Target, a nucleotidyltransferase family protein from Faecalicoccus: MNKSKQIYTLDEIKQIASSVFSQYPTIQSAYLFGSYARCEATPNSDLDFLIQLVDDEFITLKKSFIVDVDLEDAFHKQVDVLTNRDLLKLRSKNIEREMILIYESLSDE

Starting binder, a nanobody (VHH): QVQLQESGGGLVQAGGSLRLSCAASGRTDGILLIGWFRQAPGKEREFVAAIEWRGGSTNYADSVKGRFTISRDNAKNTVYLQMNSLKPEDTAVYYCAAHNRPPGQPARTYWGQGTQVTVSS

Predicted complex (target, then binder):
């Protein structure tokens, strides 16, 4: 897979990521963190997302795998994905301070 | 870091069989699944099959169920895709991918370079 050297804007990230996340009803919301959230991204920077699942639902390994692949295909960049459960285990205050809401599910039916 | 090397692709007639291999090396202790995706010219990449690294649970795309079998050899850190009853529609570049989550780190996917499978009618 060819990696893009593009540095995405926040609006581009929201638009592209929403097209992916909206395909997965179990994803309630998503946040951007890392160098993109800190406005420090370079052409080689990964995209870092934190996803929150509906009603603390567990994401299956297959779904986690496919979501990661779909994001990589949409952005042409390496993507890192955390869940809210992963964030609790990491105990990272930096992620909580810098994270930016980029996607929220419109419907829960 | 995980490195993946595919092998076993080639040209085969419809109805034939091929076996793809994906050898994993590097820091493999965080691997949760290894699987296969494929991409035909002009199409989006699609999921084919995956196997859980520890439990051996398998999953298949509907289009390949009953024809393809994914398996693993733990001693060799290698995953196999046995492809039987091949159809021209199976023609694609097949990519091995590892879904990896080292302790305390985000999930990340590592990719091989791909191997061409061509099924002639």
């Amino acid at each position: 897979m060819n990696k893009s050297k593009q540095i995405y804007t926040l609006d581009e990230i929201k638009q592209i990521a929403s097209s992916v996340f909206s395909q997965y009803p179990t994803i309630q919301s998503a946040y951007l963190f890392g160098s993109y959230a800190r406005c420090e991204a370079t052409p080689n920077s990964d995209l870092d997302f934190l996803i929150q699942l509906v009603d603390d639902e567990f994401i299956t390994l297959k779904k986690s795998f496919i979501v990661d692949v779909d994001l990589e295909d949409a952005f042409h960049k390496q993507v890192d994905v955390l869940t809210n459960r992963d964030l609790l285990k990491l105990r990272s205050k930096n992620i909580e301070r810098e994270m930016i809401l980029i996607y929220e599910s419109l419907s829960d039916e | 870091q995980v490195q993946l090397q595919e092998s076993g692709g080639g040209l085969v007639q419809a109805g034939g069989s091929l076996r793809l291999s994906c050898a994993a090396s590097g820091r493999t202790d965080g691997i949760l699944l290894i699987g296969w995706f494929r991409q035909a010219p002009g199409k989006e990449r699609e999921f084919v099959a995956a196997i859980e690294w520890r439990g051996g649970s398998t999953n298949y795309a509907d289009s390949v169920k009953g024809r393809f079998t994914i398996s693993r050899d733990n001693a060799k850190n290698t995953v196999y895709l046995q492809m039987n009853s091949l159809k021209p529609e199976d023609t694609a570049v097949y990519y091995c991918a590892a879904h990896n989550r080292p302790p305390g780190q985000p999930a990340r996917t590592y990719w091989g370079q791909g191997t061409q499978v061509t099924v002639s009618s």

The site on the target had two parts. A helix offered the hydrophobic side chains of Leu61, Phe65, Ile66 and Val69, while a neighboring strand, Val79 to Leu82, ran through an acidic area that included Asp46, Asp68, Asp80 and Asp86. The nanobody met the helix with its framework and all three CDR loops, and reached the strand with CDR3. Residues are numbered sequentially along each chain, with no antibody numbering scheme.

Every structure and outcome here was computed, and nothing was measured in a lab. Each variant was made from and compared with the working design, the best sequence up to that point.

## Variant 1: R108S and T109D

Both substitutions fell in CDR3. Arg108 had formed salt bridges with the target's Asp46 and Asp80 and rested against Gln78, while Thr109 had hydrogen-bonded to Asp68 and Gln78. From the prediction, one would expect this variant to bind far more weakly than the starting design.

It could not be placed on the target with confidence. Removing a positive charge and adding a negative one plausibly suited this acidic surface poorly.

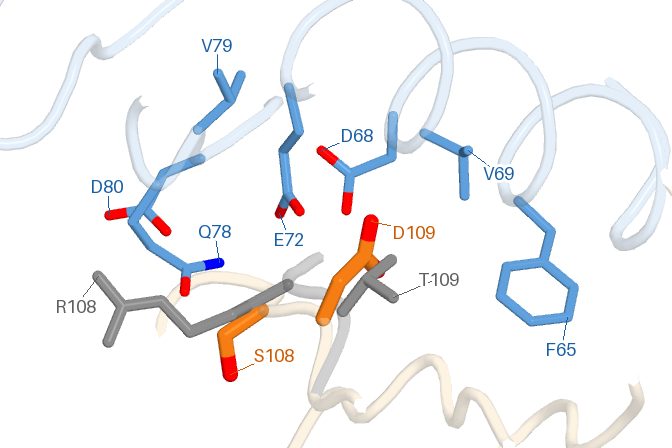
R108S and T109D laid onto the earlier pose near target Asp68, Gln78 and Asp80, with old side chains gray, new ones orange and target residues blue. Dashes in these pictures mark polar contacts in a single prediction; the text follows the consensus of the predictions, so the two can differ.

## Variant 2: R108K

This substitution kept the positive charge with which Arg108 had engaged the target's Asp46 and Asp80. In summary, R108K was a predicted setback.

Lys108 made neither salt bridge and only grazed target Gln78 and Asp80, and the binder's Thr109 lost its backbone hydrogen bond to Gln78. Arginine's longer reach and broad guanidinium group probably mattered beyond charge alone.

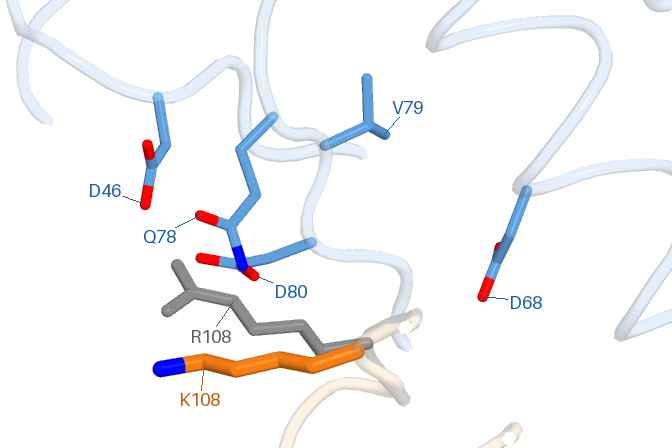
R108K beside target Asp46, Gln78 and Asp80.

## Variant 3: L33M

In CDR1, Leu33 had leaned on Leu61 and Phe65 of the target helix. Replacing it with methionine left the nanobody's modelled hold tighter, and L33M entered the working design.

Met33 kept both contacts and also reached target Lys62, while the framework's Phe37 gained contact with target Ile66. A flexible, unbranched side chain may have settled more snugly along the helix.

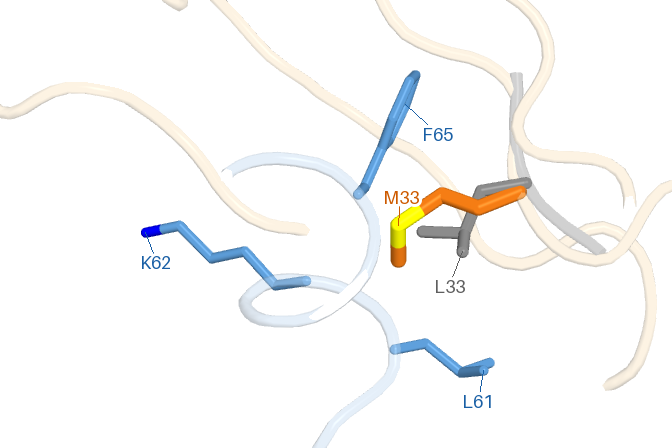
L33M with target Leu61, Lys62 and Phe65.

## Variant 4: N59T and P106E

Asn59 in CDR2 had touched the target's Lys62, and Pro106 in CDR3 had lain against its Asp80 and Leu82. Predicted binding by this variant trailed far behind that of the working design.

Both new residues kept those contacts, but Glu106 brought a negative charge close to target Asp48 and Asp80. The binder's Arg101 gained a hydrogen bond to the target backbone, while Thr109 lost one to Asp68 and Phe37 left Ile66. Losing proline's rigidity, perhaps compounded by repulsion, was a likely cause, though N59T could have contributed.

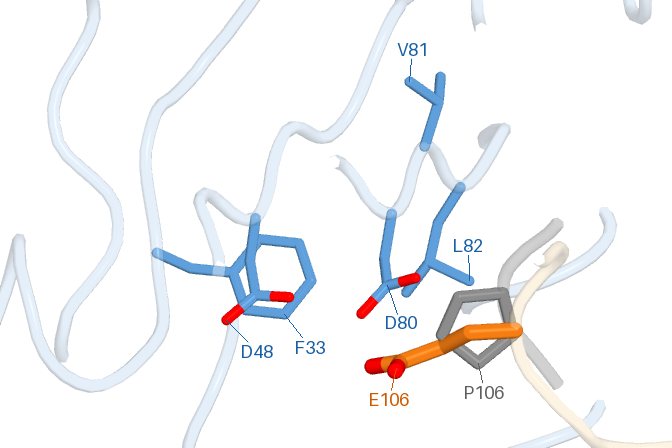
P106E near target Asp48, Asp80 and Leu82.

## Variant 5: A107G and T109K

In CDR3, Ala107 had paired backbone to backbone with the target's Val81, and Thr109 had hydrogen-bonded to its Asp68 and Gln78. In this model, the substitutions appeared to leave the nanobody worse at binding.

Lys109 gained a salt bridge with target Asp68 and a hydrogen bond to Val79, but Gly107 bonded to Asp80 in place of Val81. The binder's His99 also shifted from target Ser64 to Asp68. New polar contacts apparently did not compensate for rearranging the loop's original ones.

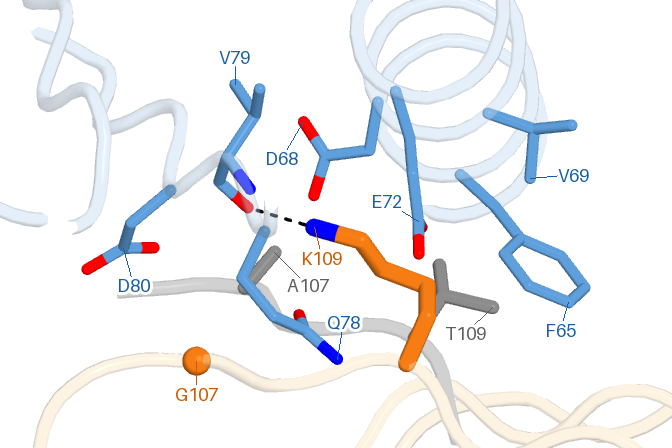
A107G and T109K with target Asp68, Gln78, Val79 and Asp80.

## Variant 6: H99M and R108L

His99 in CDR3 had hydrogen-bonded to the target's Ser64 and pressed against Phe65, while Arg108 had paired with Asp46 and Asp80. The computed result would lead one to expect much weaker binding than the working design's.

Met99 touched target Leu61 and Phe65, and Leu108 touched Gln78, but neither side chain could replace the polar bonds. The backbone link from binder Ala107 to target Val81 also vanished. Any of these losses could have contributed.

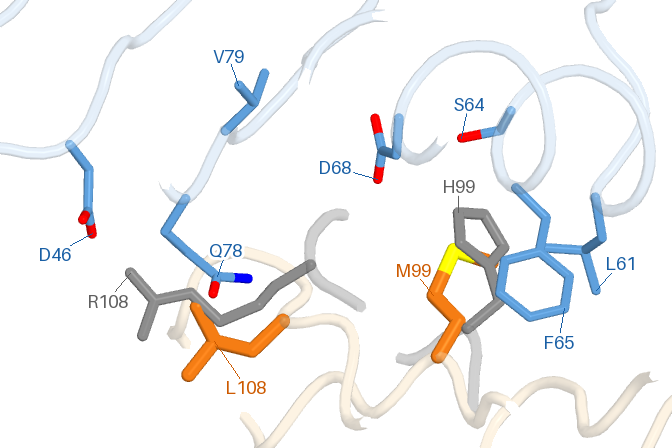
H99M and R108L with target Asp46, Ser64, Phe65 and Gln78.

## Variant 7: N59W and A97L

These substitutions enlarged CDR2's Asn59, which had sat against target Lys62, and CDR3's Ala97, which had sat against target Phe65. The prediction amounted to a large setback.

No reliable binding arrangement emerged. Extra bulk may have crowded the target helix, but the two effects could not be separated.

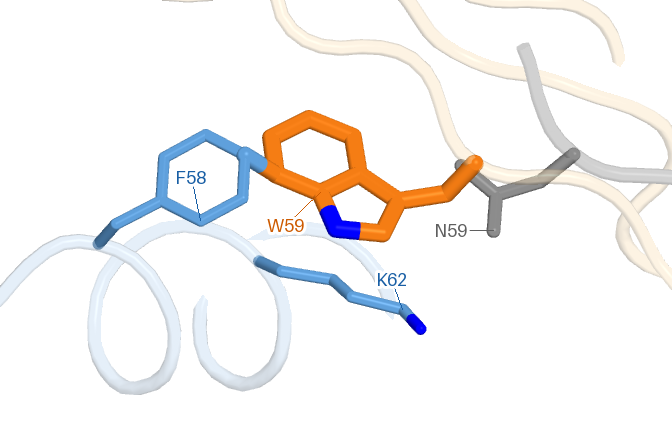
N59W beside target Phe58 and Lys62.

## Variant 8: Q105M and A107T

In CDR3, Gln105 had only brushed the target's Leu82 and Asp86, while Ala107 had made the backbone bond to Val81. Together, the substitutions tightened the predicted hold, and both joined L33M in the working design.

Thr107 kept the backbone pairing and added hydrogen bonds to target Asp68 and the Val81 backbone. Met105 merely skimmed target Leu82 and Leu90. The binder's Arg101 and Thr109 gave up hydrogen bonds to target Ser64 and Asp68, respectively. Threonine's hydroxyl seemed the likelier source of the gain, although neither substitution was tested alone.

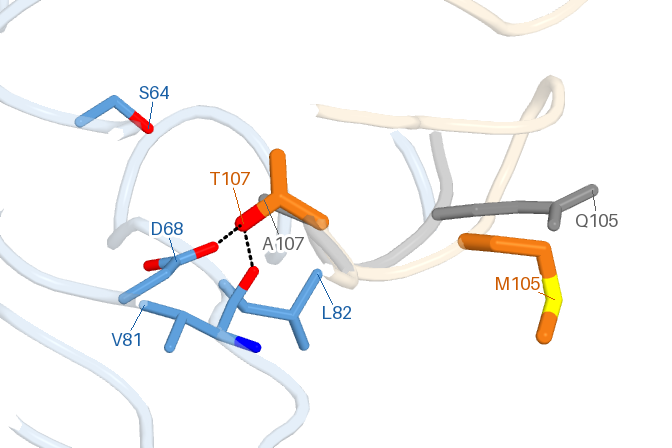
Q105M and A107T with target Asp68, Val81 and Leu82.

## Variant 9: G35D and R101Y

Gly35 in CDR1 had made glancing contact with target Phe65, and Arg101 in CDR3 had formed a salt bridge with target Asp86. Computed binding fell far short of the working design's.

The variant's placement was uncertain. A carboxylate beside a hydrophobic ring could have been costly, as could a rigid aromatic side chain at position 101.

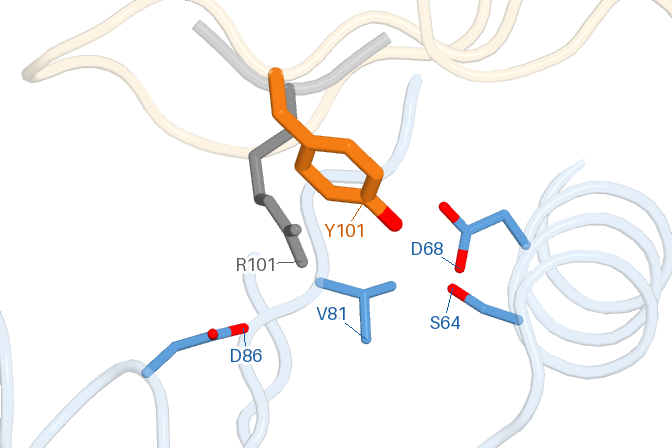
R101Y laid onto the earlier pose near target Ser64, Asp68, Val81 and Asp86.

## Variant 10: G35F and P106K

The binder's Gly35, at the edge of target Phe65, became phenylalanine. Pro106, which had rested along target Asp80, Val81 and Leu82, became lysine. In the model, the nanobody appeared much worse at binding.

There was no trustworthy complex to inspect. The new residues looked chemically suited to their neighbors, so crowding at position 35 or a loosened CDR3 may have been responsible.

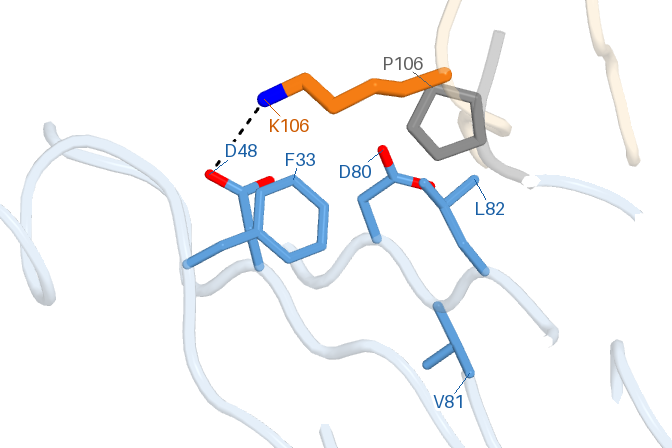
P106K near target Asp48, Asp80 and Leu82.

## Variant 11: G35Y and R108N

Tyrosine replaced the binder's Gly35 next to target Phe65, and asparagine replaced Arg108, the partner of target Asp46 and Asp80. One would expect this variant, as modelled, to bind far more weakly than the working design.

Its position on the target was unresolved. Losing arginine probably hurt, and position 35 may have lacked room for a ring, though Gly35 was never changed alone.

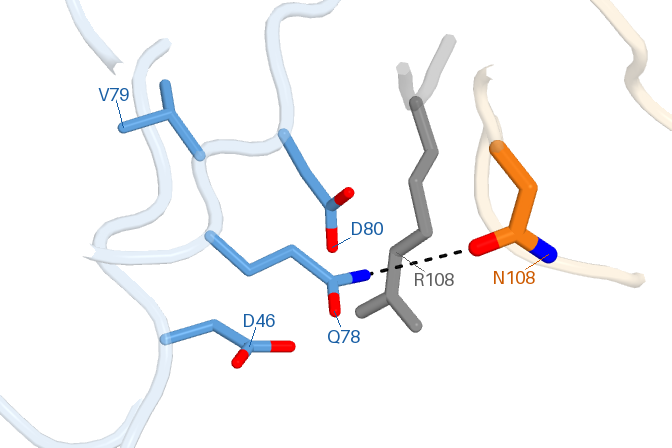
R108N with target Asp46, Gln78 and Asp80.

## Variant 12: S57G

Ser57 in CDR2 had made no consistent contact with the target. The predicted verdict on S57G was a neutral change, and the working design kept its serine.

Gly57 found no regular partner either, suggesting that this side chain contributed little to the interface.

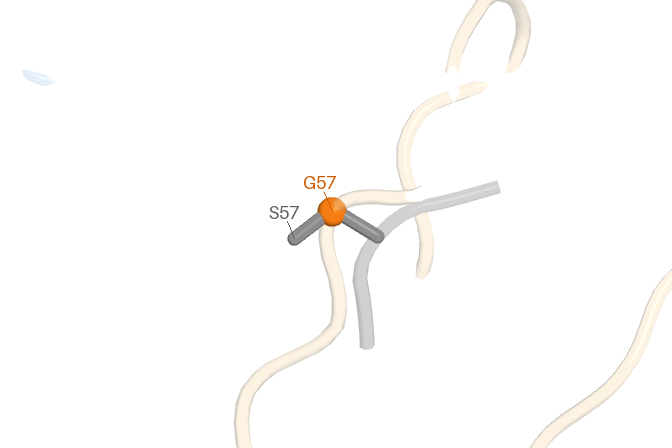
S57G, with no target residue close enough to be drawn.

## Variant 13: I34P and H99W

Ile34 in CDR1 had scarcely reached target Phe65, while His99 in CDR3 had contacted that ring and hydrogen-bonded to Ser64. The pair of substitutions left the computed hold much looser.

Trp99 spread across target Leu61, Ser64, Phe65 and Asp68, hydrogen-bonding to the last, and Pro34 remained marginal. However, the binder's Leu32, Phe37 and Thr109 lost their respective contacts with target Leu61, Ile66 and Gln78. Proline may have distorted the backbone, or tryptophan may have wedged the surfaces apart.

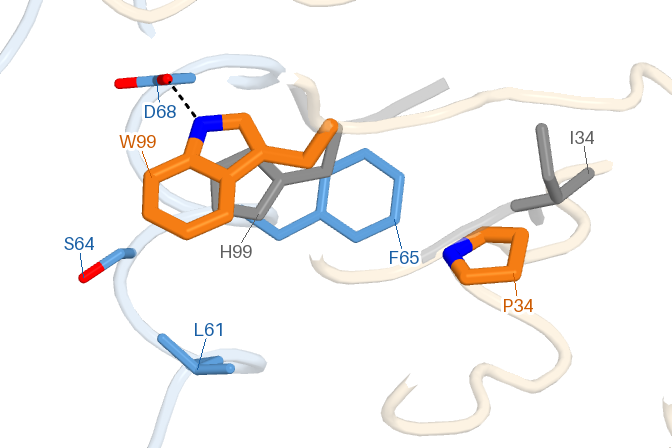
I34P and H99W with target Leu61, Ser64, Phe65 and Asp68.

## Variant 14: R101Q

Arg101 in CDR3, which had formed the salt bridge with target Asp86, became a neutral glutamine. Predicted binding surpassed that of the working design, and R101Q was carried forward.

Gln101 still engaged Asp86, now through a hydrogen bond. That exchange alone did not explain the gain, though a shorter polar side chain may have been easier to accommodate.

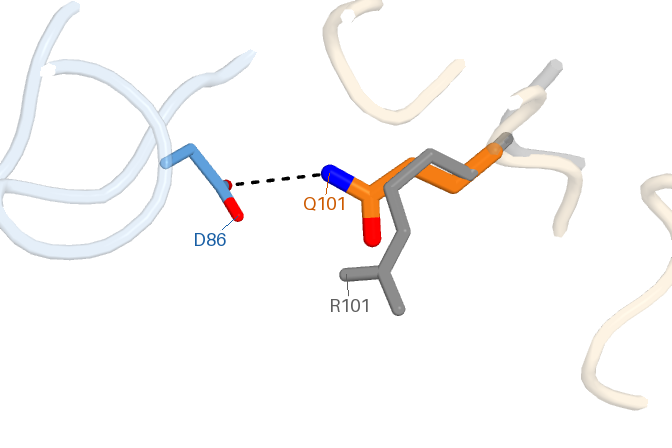
R101Q beside target Asp86.

## Variant 15: P106R

Pro106, lying along the target strand from Asp80 to Leu82, was changed to arginine. In this model, the substitution appeared to leave the nanobody far worse at binding.

Yet Arg106 formed salt bridges with target Asp48 and Asp80 and touched the target's Phe33 and Leu82, losing only Val81. Since variants carrying glutamate, lysine and arginine here all fared badly, the loop probably depended on the shape that proline imposed.

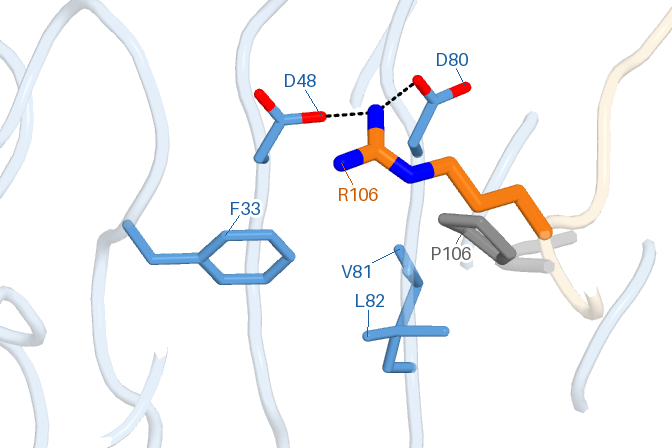
P106R with target Phe33, Asp48, Asp80 and Leu82.

## Variant 16: R108G

This substitution removed the CDR3 side chain that had bridged target Asp46 and Asp80 and lain against Gln78. The variant would be expected to bind more weakly than the working design, and it was not kept.

Gly108 made only faint contact with target Asp68, Val79 and Asp80. As with lysine, the missing salt bridges were the likely cause.

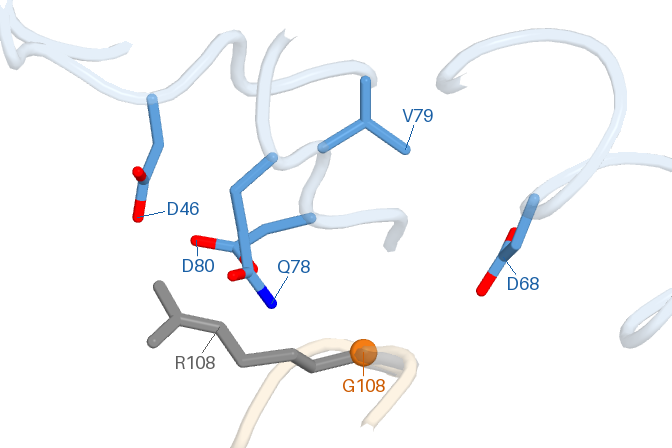
R108G near target Asp46, Asp68, Gln78 and Asp80.

## The final design

The best design combined L33M, R101Q, Q105M and A107T. It was predicted to bind far better than the starting nanobody, with a confidently modelled interface.

Final sequence: QVQLQESGGGLVQAGGSLRLSCAASGRTDGILMIGWFRQAPGKEREFVAAIEWRGGSTNYADSVKGRFTISRDNAKNTVYLQMNSLKPEDTAVYYCAAHNQPPGMPTRTYWGQGTQVTVSS

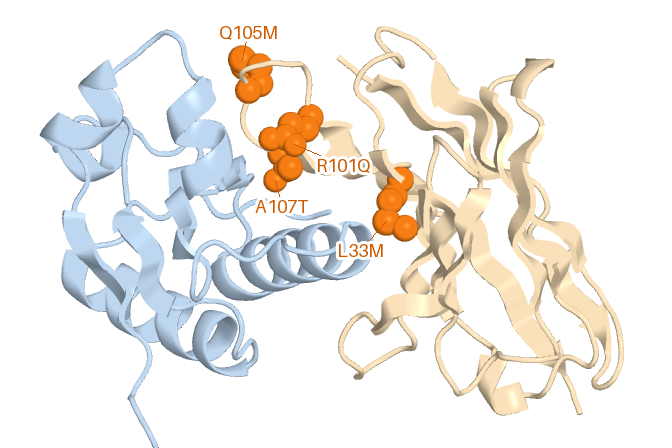
The whole final complex, with the target pale blue, the binder pale orange and the side chains that differ from the start as orange spheres.

## What the target wanted

Against the target helix, the predictions favored a close hydrophobic fit. On the binder, that meant methionine over leucine at position 33, supported by Leu32, the framework aromatics Phe37, Phe47 and Trp111, and the small Ala50 and Ala97. His99 and Arg45 supplied polar links to target Ser64 and Asp73, though most of these supporting positions were never varied.

Along the strand and its acidic surroundings, the predictions favored a precisely shaped CDR3: glutamine at 101 facing target Asp86, proline at 106, and arginine at 108 bridging target Asp46 and Asp80. Threonine at 107, introduced alongside Met105, added hydrogen bonds while preserving the backbone pairing with target Val81.

The clearest things to avoid were replacing Pro106 or Arg108, even with a positively charged residue. Paired substitutions also cautioned against bulk or charge at position 35, larger residues at 59, 97 or 99, and acidic residues in CDR3. Added contacts tended to pay off in the predictions only when the loop's existing fit was preserved.